A lysine reaches out from one strand of this target, a DUF4871 domain-containing protein from an unclassified Bacillaceae bacterium. Our starting design, a 71-residue minibinder with two helices and a connecting loop, meets it with a serine, an aspartate and a phenylalanine.

Target: MNIKWTSISLLFILAVSLLYGCSGEESWKPSETFTHDHLTLYGVEGTFGMVKVNGEADEPAFPVGQGRQYDLFFLGDSKEFGGATYTMMATHQGTEEAVQLYEGEIANNRSGAKLFLDEAGLWKISVTVDERPFASFIVEVDEK

Starting binder: QEIPDEDLTFEERRERIIQKSIDYFNEQVSSLLNDTDPRFGVPPTPEQIQLLLERTIDNMFSALEELEEEQ

A model of the two together, with the target as the first chain:
């Protein structure tokens, strides 16, 4: 058996494996905003949107360590949301455990939610309606 | 528990949409003005309250228009 050929192949396999292992965190990208009734919303077009209600001028949409109120839009057939409850969960990039941001009730396809995010960076927000997955999207929480 | 929409008359469904829109606006404004948690203690500006009202009214009219299209 040619030991040089075996060593080269094993080294190449190890090098490729190390490249995959060295980039241990998946690269997330903030989800695109969309327009609904002339509003720019964060969320999933046609499904769910949110926009910050209060805050200082020119602050980020998701300021780290600052609690803000958000105006929520549940998009789609309004008959499916009457009297429903929702939960908003969030996962910080590179963590496995989700935290609960808010829970509430839907009325006229709307709700208001108070959110507080204590770490900067990318967060995946997951919304469930009546315990069923409804929307999932990525936002950037900024340190300003 | 709330009476389902299919058990309401058209006029009762219209009034429910209007009343829920009023309740939503009042609840959001109350939440913004009366929060005692220091993490959330940034009061809204008058302009922010006005924008919230405008969005609430726009949503109400969209819901009313959808109701009329079901006729």
């Amino acid at each position: 058996m040619n030991i040089k050929w075996t060593s080269i192949s094993l080294l190449f396999i190890l090098a490729v494996s190390l490249l995959y292992g060295c980039s241990g965190e998946e690269s997330w990208k903030p989800s695109e905003t969309f327009t609904h009734d002339h509003l720019t919303l964060y969320g999933v077009e046609g499904t769910f949107g949110m926009v910050k209600v209060n805050g200082e001028a020119d602050e980020p949409a998701f300021p780290v360590g600052q609690g803000r109120q958000y105006d929520l839009f549940f998009l789609g057939d309004s008959k499916e949301f009457g009297g429903a409850t929702y939960t908003m969960m969030a996962t910080h990039q590179g963590t496995e455990e989700a935290v609960q941001l808010y829970e509430g009730e839907i009325a006229n396809n709307r709700s208001g939610a108070k959110l507080f995010l204590d770490e900067a960076g990318l967060w995946k927000i997951s919304v469930t309606v009546d315990e069923r997955p409804f929307a999932s999207f990525i936002v950037e929480v900024d340190e300003k | 528990q709330e009476i389902p929409d299919e058990d309401l008359t058209f006029e009762e469904r219209r009034e429910r949409i209007i009343q829920k829109s009023i309740d939503y606006f009042n609840e959001q404004v109350s939440s913004l003005l009366n929060d005692t948690d220091p993490r959330f203690g940034v009061p809204p500006t008058p302009e922010q309250i006005q924008l919230l009202l405008e969005r609430t009214i726009d949503n109400m009219f969209s819901a009313l228009e959808e109701l009329e299209e079901e006729q």

That lysine is the target's Lys114. Every structure here is computed rather than measured, and each reported effect comes from a model's assessment of the interface. Each mutant makes one replacement in the current lead, the best binder so far.

## Aspartate 58 to arginine

The binder's Asp58, on the second helix, has no steady contact with the target. Briefly: what does arginine here do to predicted binding?

Result: No effect. Arg58 finds no partner either, which probably explains why reversing the charge matters so little. The starting design remains the current lead.

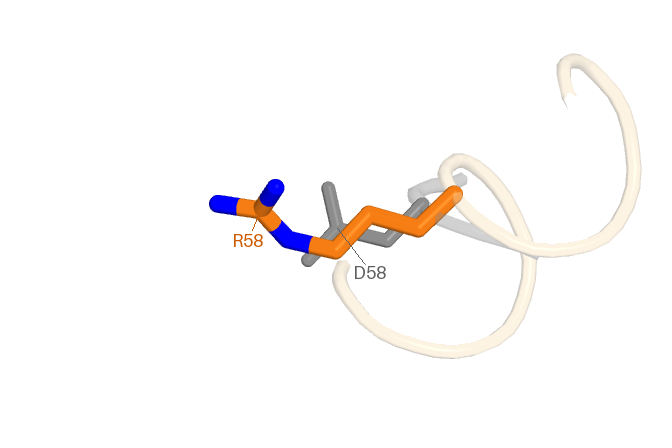
Aspartate 58 to arginine, old side chain gray and new orange; target residues, blue in these close-ups, are too distant to appear. These views use one predicted model apiece and draw its polar contacts as dashes; some don't hold up in repeat predictions, and the text doesn't count them.

## Tyrosine 24 to glutamine

On the first helix, Tyr24 lies against the target's Arg110 and Ser111, hydrogen-bonding to Asp71 and the Ser111 backbone. Is the binder improved by glutamine?

Result: It appears so, and this mutant becomes the current lead. Gln24 still touches Arg110 and hydrogen-bonds to the target's backbone at Ala107 and Arg110, while the binder's Gln28 settles against Gly112. A flexible amide may suit these exposed backbone groups.

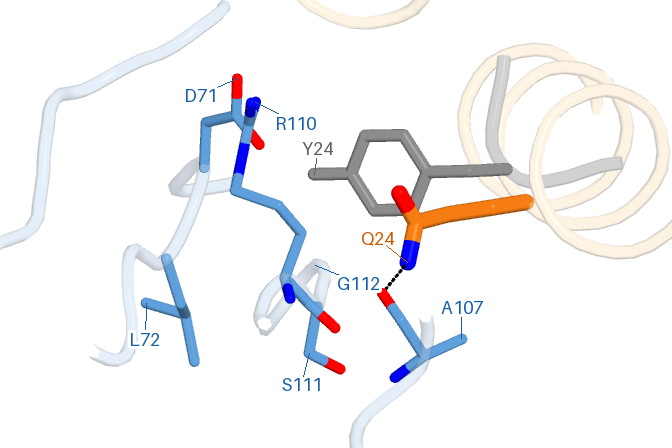
Tyrosine 24 to glutamine, near the target's Asp71, Ala107, Arg110 and Ser111.

## Alanine 63 to leucine

Ala63, on the second helix, makes no lasting target contact. Is the leucine variant an improvement over the current lead?

Result: Yes, a predicted improvement, and it is carried forward alongside Gln24. Leu63 rests against the target's Asn108, apparently covering surface that alanine is too short to reach.

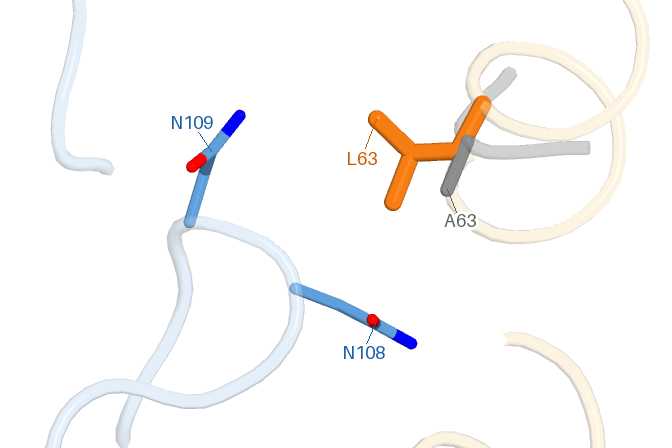
Alanine 63 to leucine, beside the target's Asn108 and Asn109.

## Leucine 63 to valine

Leu63 now touches the target's Asn108. What does the shorter valine mean for modelled binding?

Result: No real effect, so leucine stays. Val63 also reaches Asn108, suggesting that a modest branched side chain is enough.

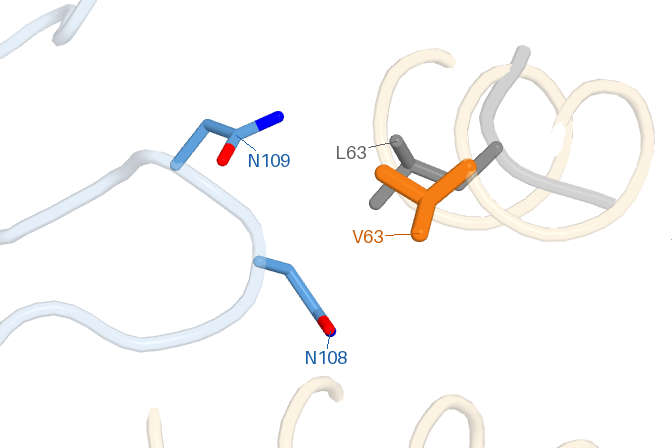
Leucine 63 to valine, beside the target's Asn108 and Asn109.

## Serine 31 to glutamine

Ser31, on the first helix, hydrogen-bonds to the target's Gln69 and Lys114, and its backbone also bonds to Lys114. Does glutamine improve the binder?

Result: It appears not; the prediction holds steady and serine stays. Gln31 gives up those bonds, but leans on Lys114 and hydrogen-bonds to the target's Tyr102, perhaps an even trade.

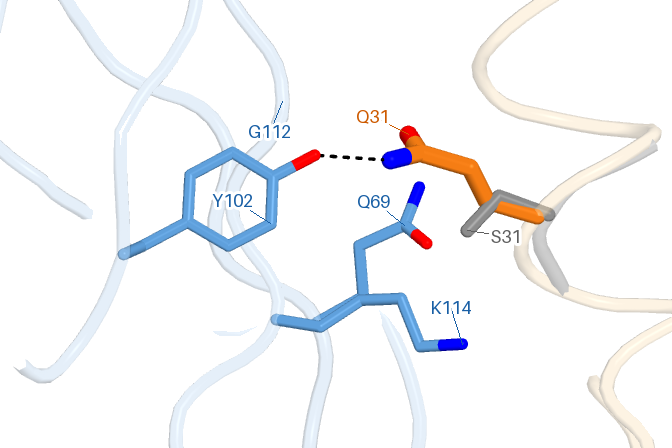
Serine 31 to glutamine, among the target's Gln69, Tyr102 and Lys114.

## Serine 31 to glycine

Glycine removes the Ser31 side chain that bonds to the target's Gln69 and Lys114. Does this variant beat the current lead?

Result: No, it is predicted to be on par, and is set aside. Only the backbone bond to Lys114 survives, so the hydroxyl seems to add little.

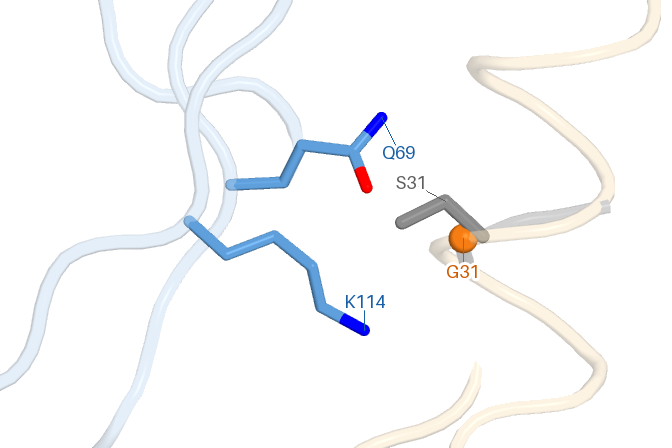
Serine 31 to glycine, with the target's Gln69 and Lys114.

## Glutamine 28 to serine

Gln28, on the first helix, touches the target's Gly112, hydrogen-bonds to Gln69 and Asp71, and makes a backbone bond to Gln69. How does serine affect computed binding?

Result: Hardly at all, and glutamine stays. Ser28 keeps just the backbone bond. The lost hydrogen bonds may be worth little more than the bonds to water that replace them.

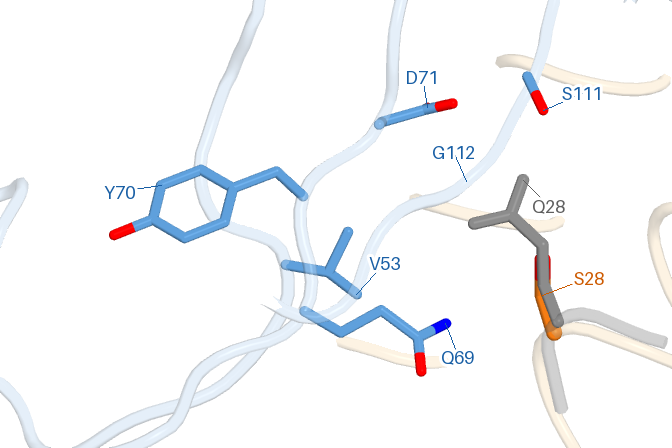
Glutamine 28 to serine, facing the target's Gln69, Asp71 and Gly112.

## Aspartate 58 to tyrosine

Asp58 still has no regular partner on the target. Is the binder improved by a large aromatic ring here?

Result: It appears not; predicted binding is about the same, and aspartate stays. Tyr58 reaches the target's Asp37, but this contact outside the main site seems to offer little.

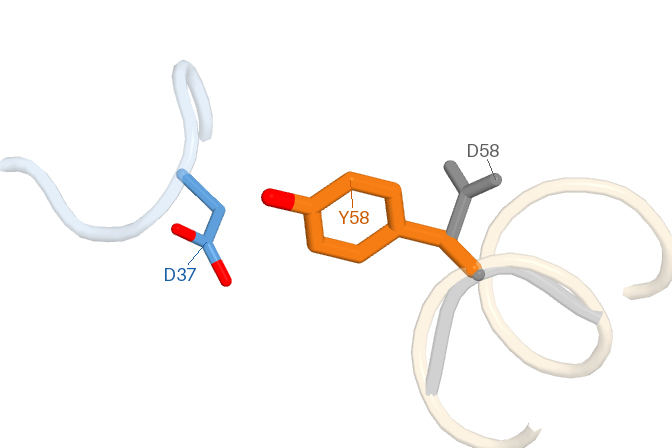
Aspartate 58 to tyrosine, with the target's Asp37.

## Leucine 63 to tyrosine

Leu63 sits against the target's Asn108. Is the tyrosine variant an improvement over the current lead?

Result: No, it is a predicted step backward, so leucine stays. Tyr63 touches both Asn108 and Asn109 and hydrogen-bonds to the latter, but the binder's Gln24 loses its bond to the Ala107 backbone. The bulky ring may shift how the binder sits against this stretch of the target.

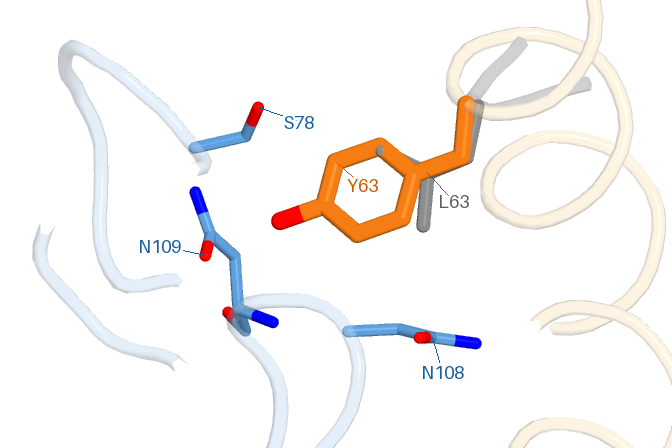
Leucine 63 to tyrosine, near the target's Asn108 and Asn109.

## Aspartate 35 to proline

In the binder's loop, Asp35 lies against the target's Lys114 and forms a salt bridge with it. What does proline do to predicted binding?

Result: Nothing of note, and aspartate stays. Pro35 makes no steady target contact, and the binder's Ser31 loses its backbone bond to Lys114. A new salt bridge between the binder's Glu70 and the target's Lys79 might compensate, or the original bridge may simply matter little.

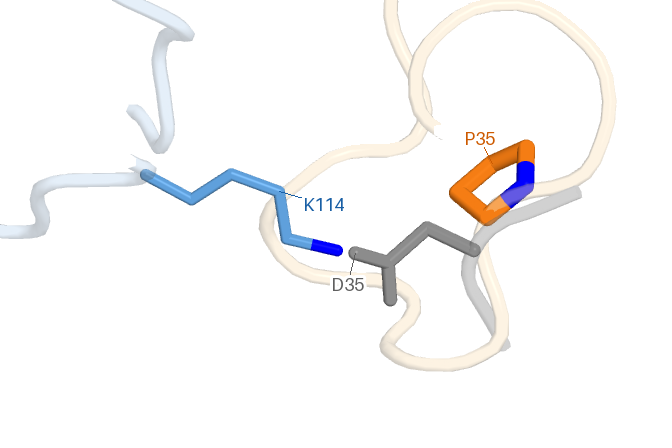
Aspartate 35 to proline, with the target's Lys114.

## Glutamine 24 to tyrosine

Gln24 touches the target's Ala107 and Arg110 and hydrogen-bonds to the backbone of both. With Leu63 now in place, is the binder improved by restoring tyrosine?

Result: It appears not; the prediction scarcely moves, and glutamine stays. Tyr24 recovers its original contacts, while the binder's Lys20 leaves Ala107 and Gln28 leaves Gly112. Glutamine's earlier advantage does not show up here, so it may depend on the rest of the design. The contacts don't settle why.

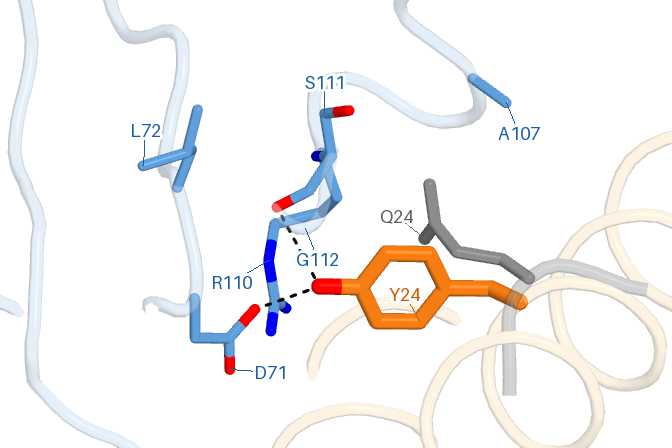
Glutamine 24 to tyrosine, near the target's Asp71, Ala107, Arg110 and Ser111.

## Glutamine 48 to leucine

Gln48, on the second helix, rests on the target's Asn54 and hydrogen-bonds to the Gly55 backbone. Does the leucine variant beat the current lead?

Result: No, it is predicted to be far worse, and glutamine stays. Leu48 touches Val53 and Asn54, but its side chain cannot hydrogen-bond to Gly55. The binder's Gln28 also loses its side-chain bond to Gln69 and its contact with Gly112, and Leu32 slips off Val53. The amide probably anchors this target loop and helps position the rest of the interface.

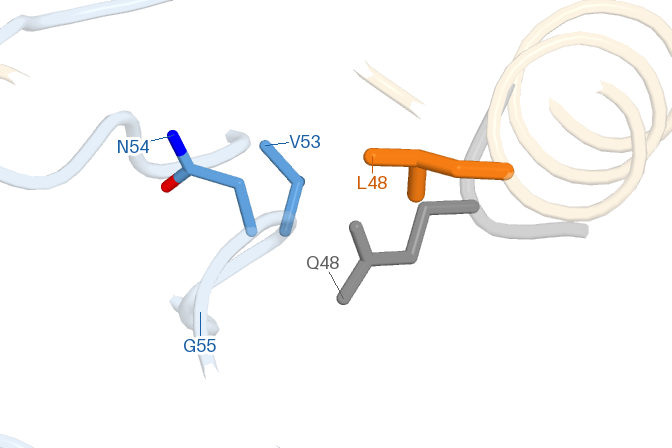
Glutamine 48 to leucine, against the target's Val53, Asn54 and Gly55.

## Leucine 32 to glutamate

Leu32, on the first helix, nestles among the target's Val53, Asn54 and Gln69. What does a charged glutamate mean for modelled binding?

Result: Little effect, and leucine stays. Glu32 hydrogen-bonds to Asn54 and the binder's Gln48 gains a bond to the Val53 backbone, while Gln28 and Ser31 lose bonds to Gln69. This patch seems polar enough for new hydrogen bonds to offset the losses.

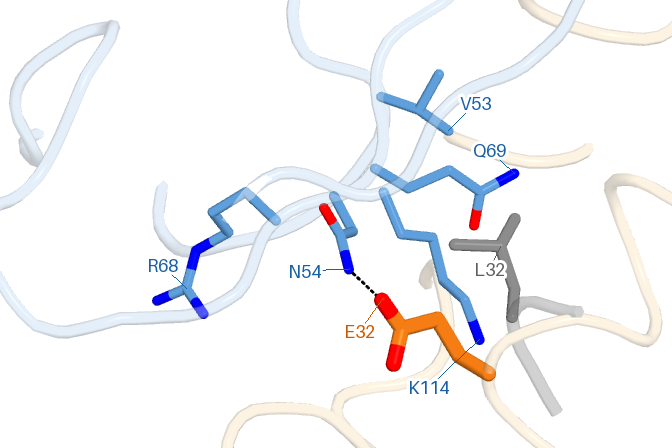
Leucine 32 to glutamate, among the target's Val53, Asn54 and Gln69.

## Serine 31 to alanine

Ser31 uses its hydroxyl to bond to the target's Gln69 and Lys114. Is the binder improved by alanine, which favors helices?

Result: It appears not; predicted binding is unchanged, and serine stays. Like glycine, Ala31 keeps only the backbone bond to Lys114, again suggesting that the hydroxyl is dispensable.

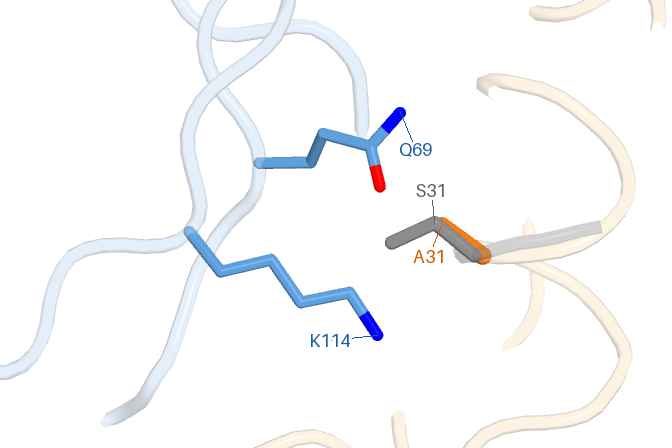
Serine 31 to alanine, with the target's Gln69 and Lys114.

## Leucine 32 to methionine

Leu32 contacts the target's Val53, Asn54 and Gln69. Is the more flexible methionine an improvement over the current lead?

Result: No, the model puts it on par, and leucine stays. Met32 touches the same residues, so it probably does the same job.

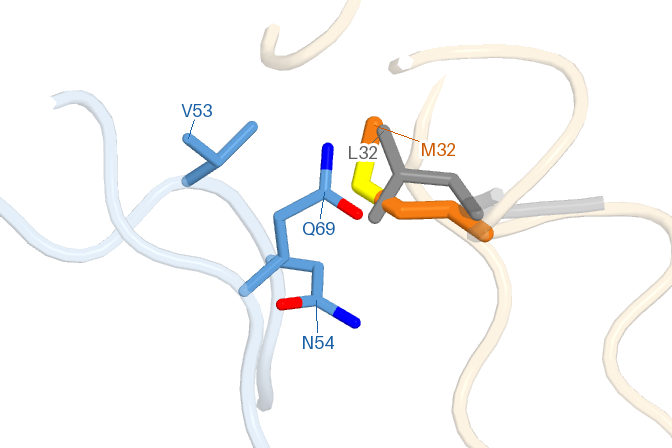
Leucine 32 to methionine, among the target's Val53, Asn54 and Gln69.

## Aspartate 35 to asparagine

Asp35 pairs its negative charge with the target's Lys114. How does neutral asparagine affect computed binding?

Result: No appreciable effect, and aspartate stays. Asn35 hydrogen-bonds to the lysine instead. Together with the proline mutant, this suggests the salt bridge is optional.

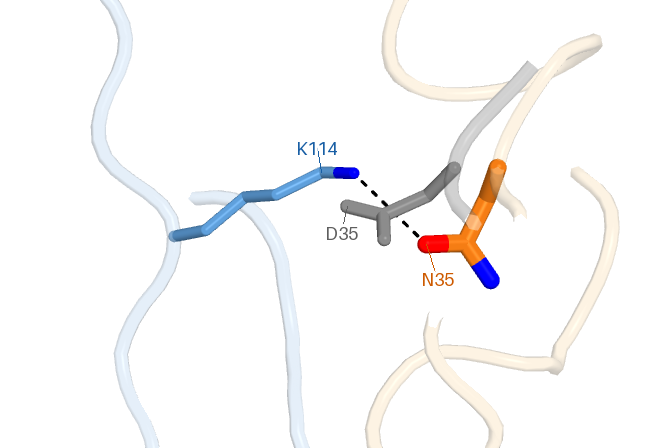
Aspartate 35 to asparagine, with the target's Lys114.

## What this target wants

The best design carries two replacements, tyrosine 24 to glutamine and alanine 63 to leucine. It is predicted to bind far better than the start, with a confidently modelled interface.

Final binder: QEIPDEDLTFEERRERIIQKSIDQFNEQVSSLLNDTDPRFGVPPTPEQIQLLLERTIDNMFSLLEELEEEQ

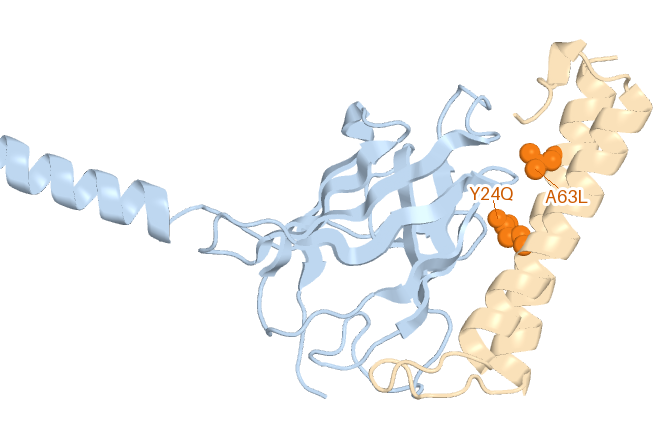
The final complex, target pale blue and binder pale orange, with the side chains changed at positions 24 and 63 as orange spheres.

The predictions favor glutamine at binder position 48, bonded to the target's Gly55 backbone, and a medium-sized nonpolar side chain, leucine or valine, at 63 against Asn108. At 24 they lean toward glutamine, though tyrosine does about as well once Leu63 is present. Binder positions 28, 31, 32, 35 and 58 tolerate every replacement tried, one at a time.

Other parts of the modelled interface go untested. The binder's Arg39, Phe40 and Val42 line the target around Gly67, Arg68 and Phe116. Its Arg55 forms a salt bridge with Asp71, and its Ser21 and Asn59 hydrogen-bond to Asn108.

The predictions argue against trading the amide at 48 for leucine, or crowding position 63 with tyrosine, even though that ring makes extra contacts.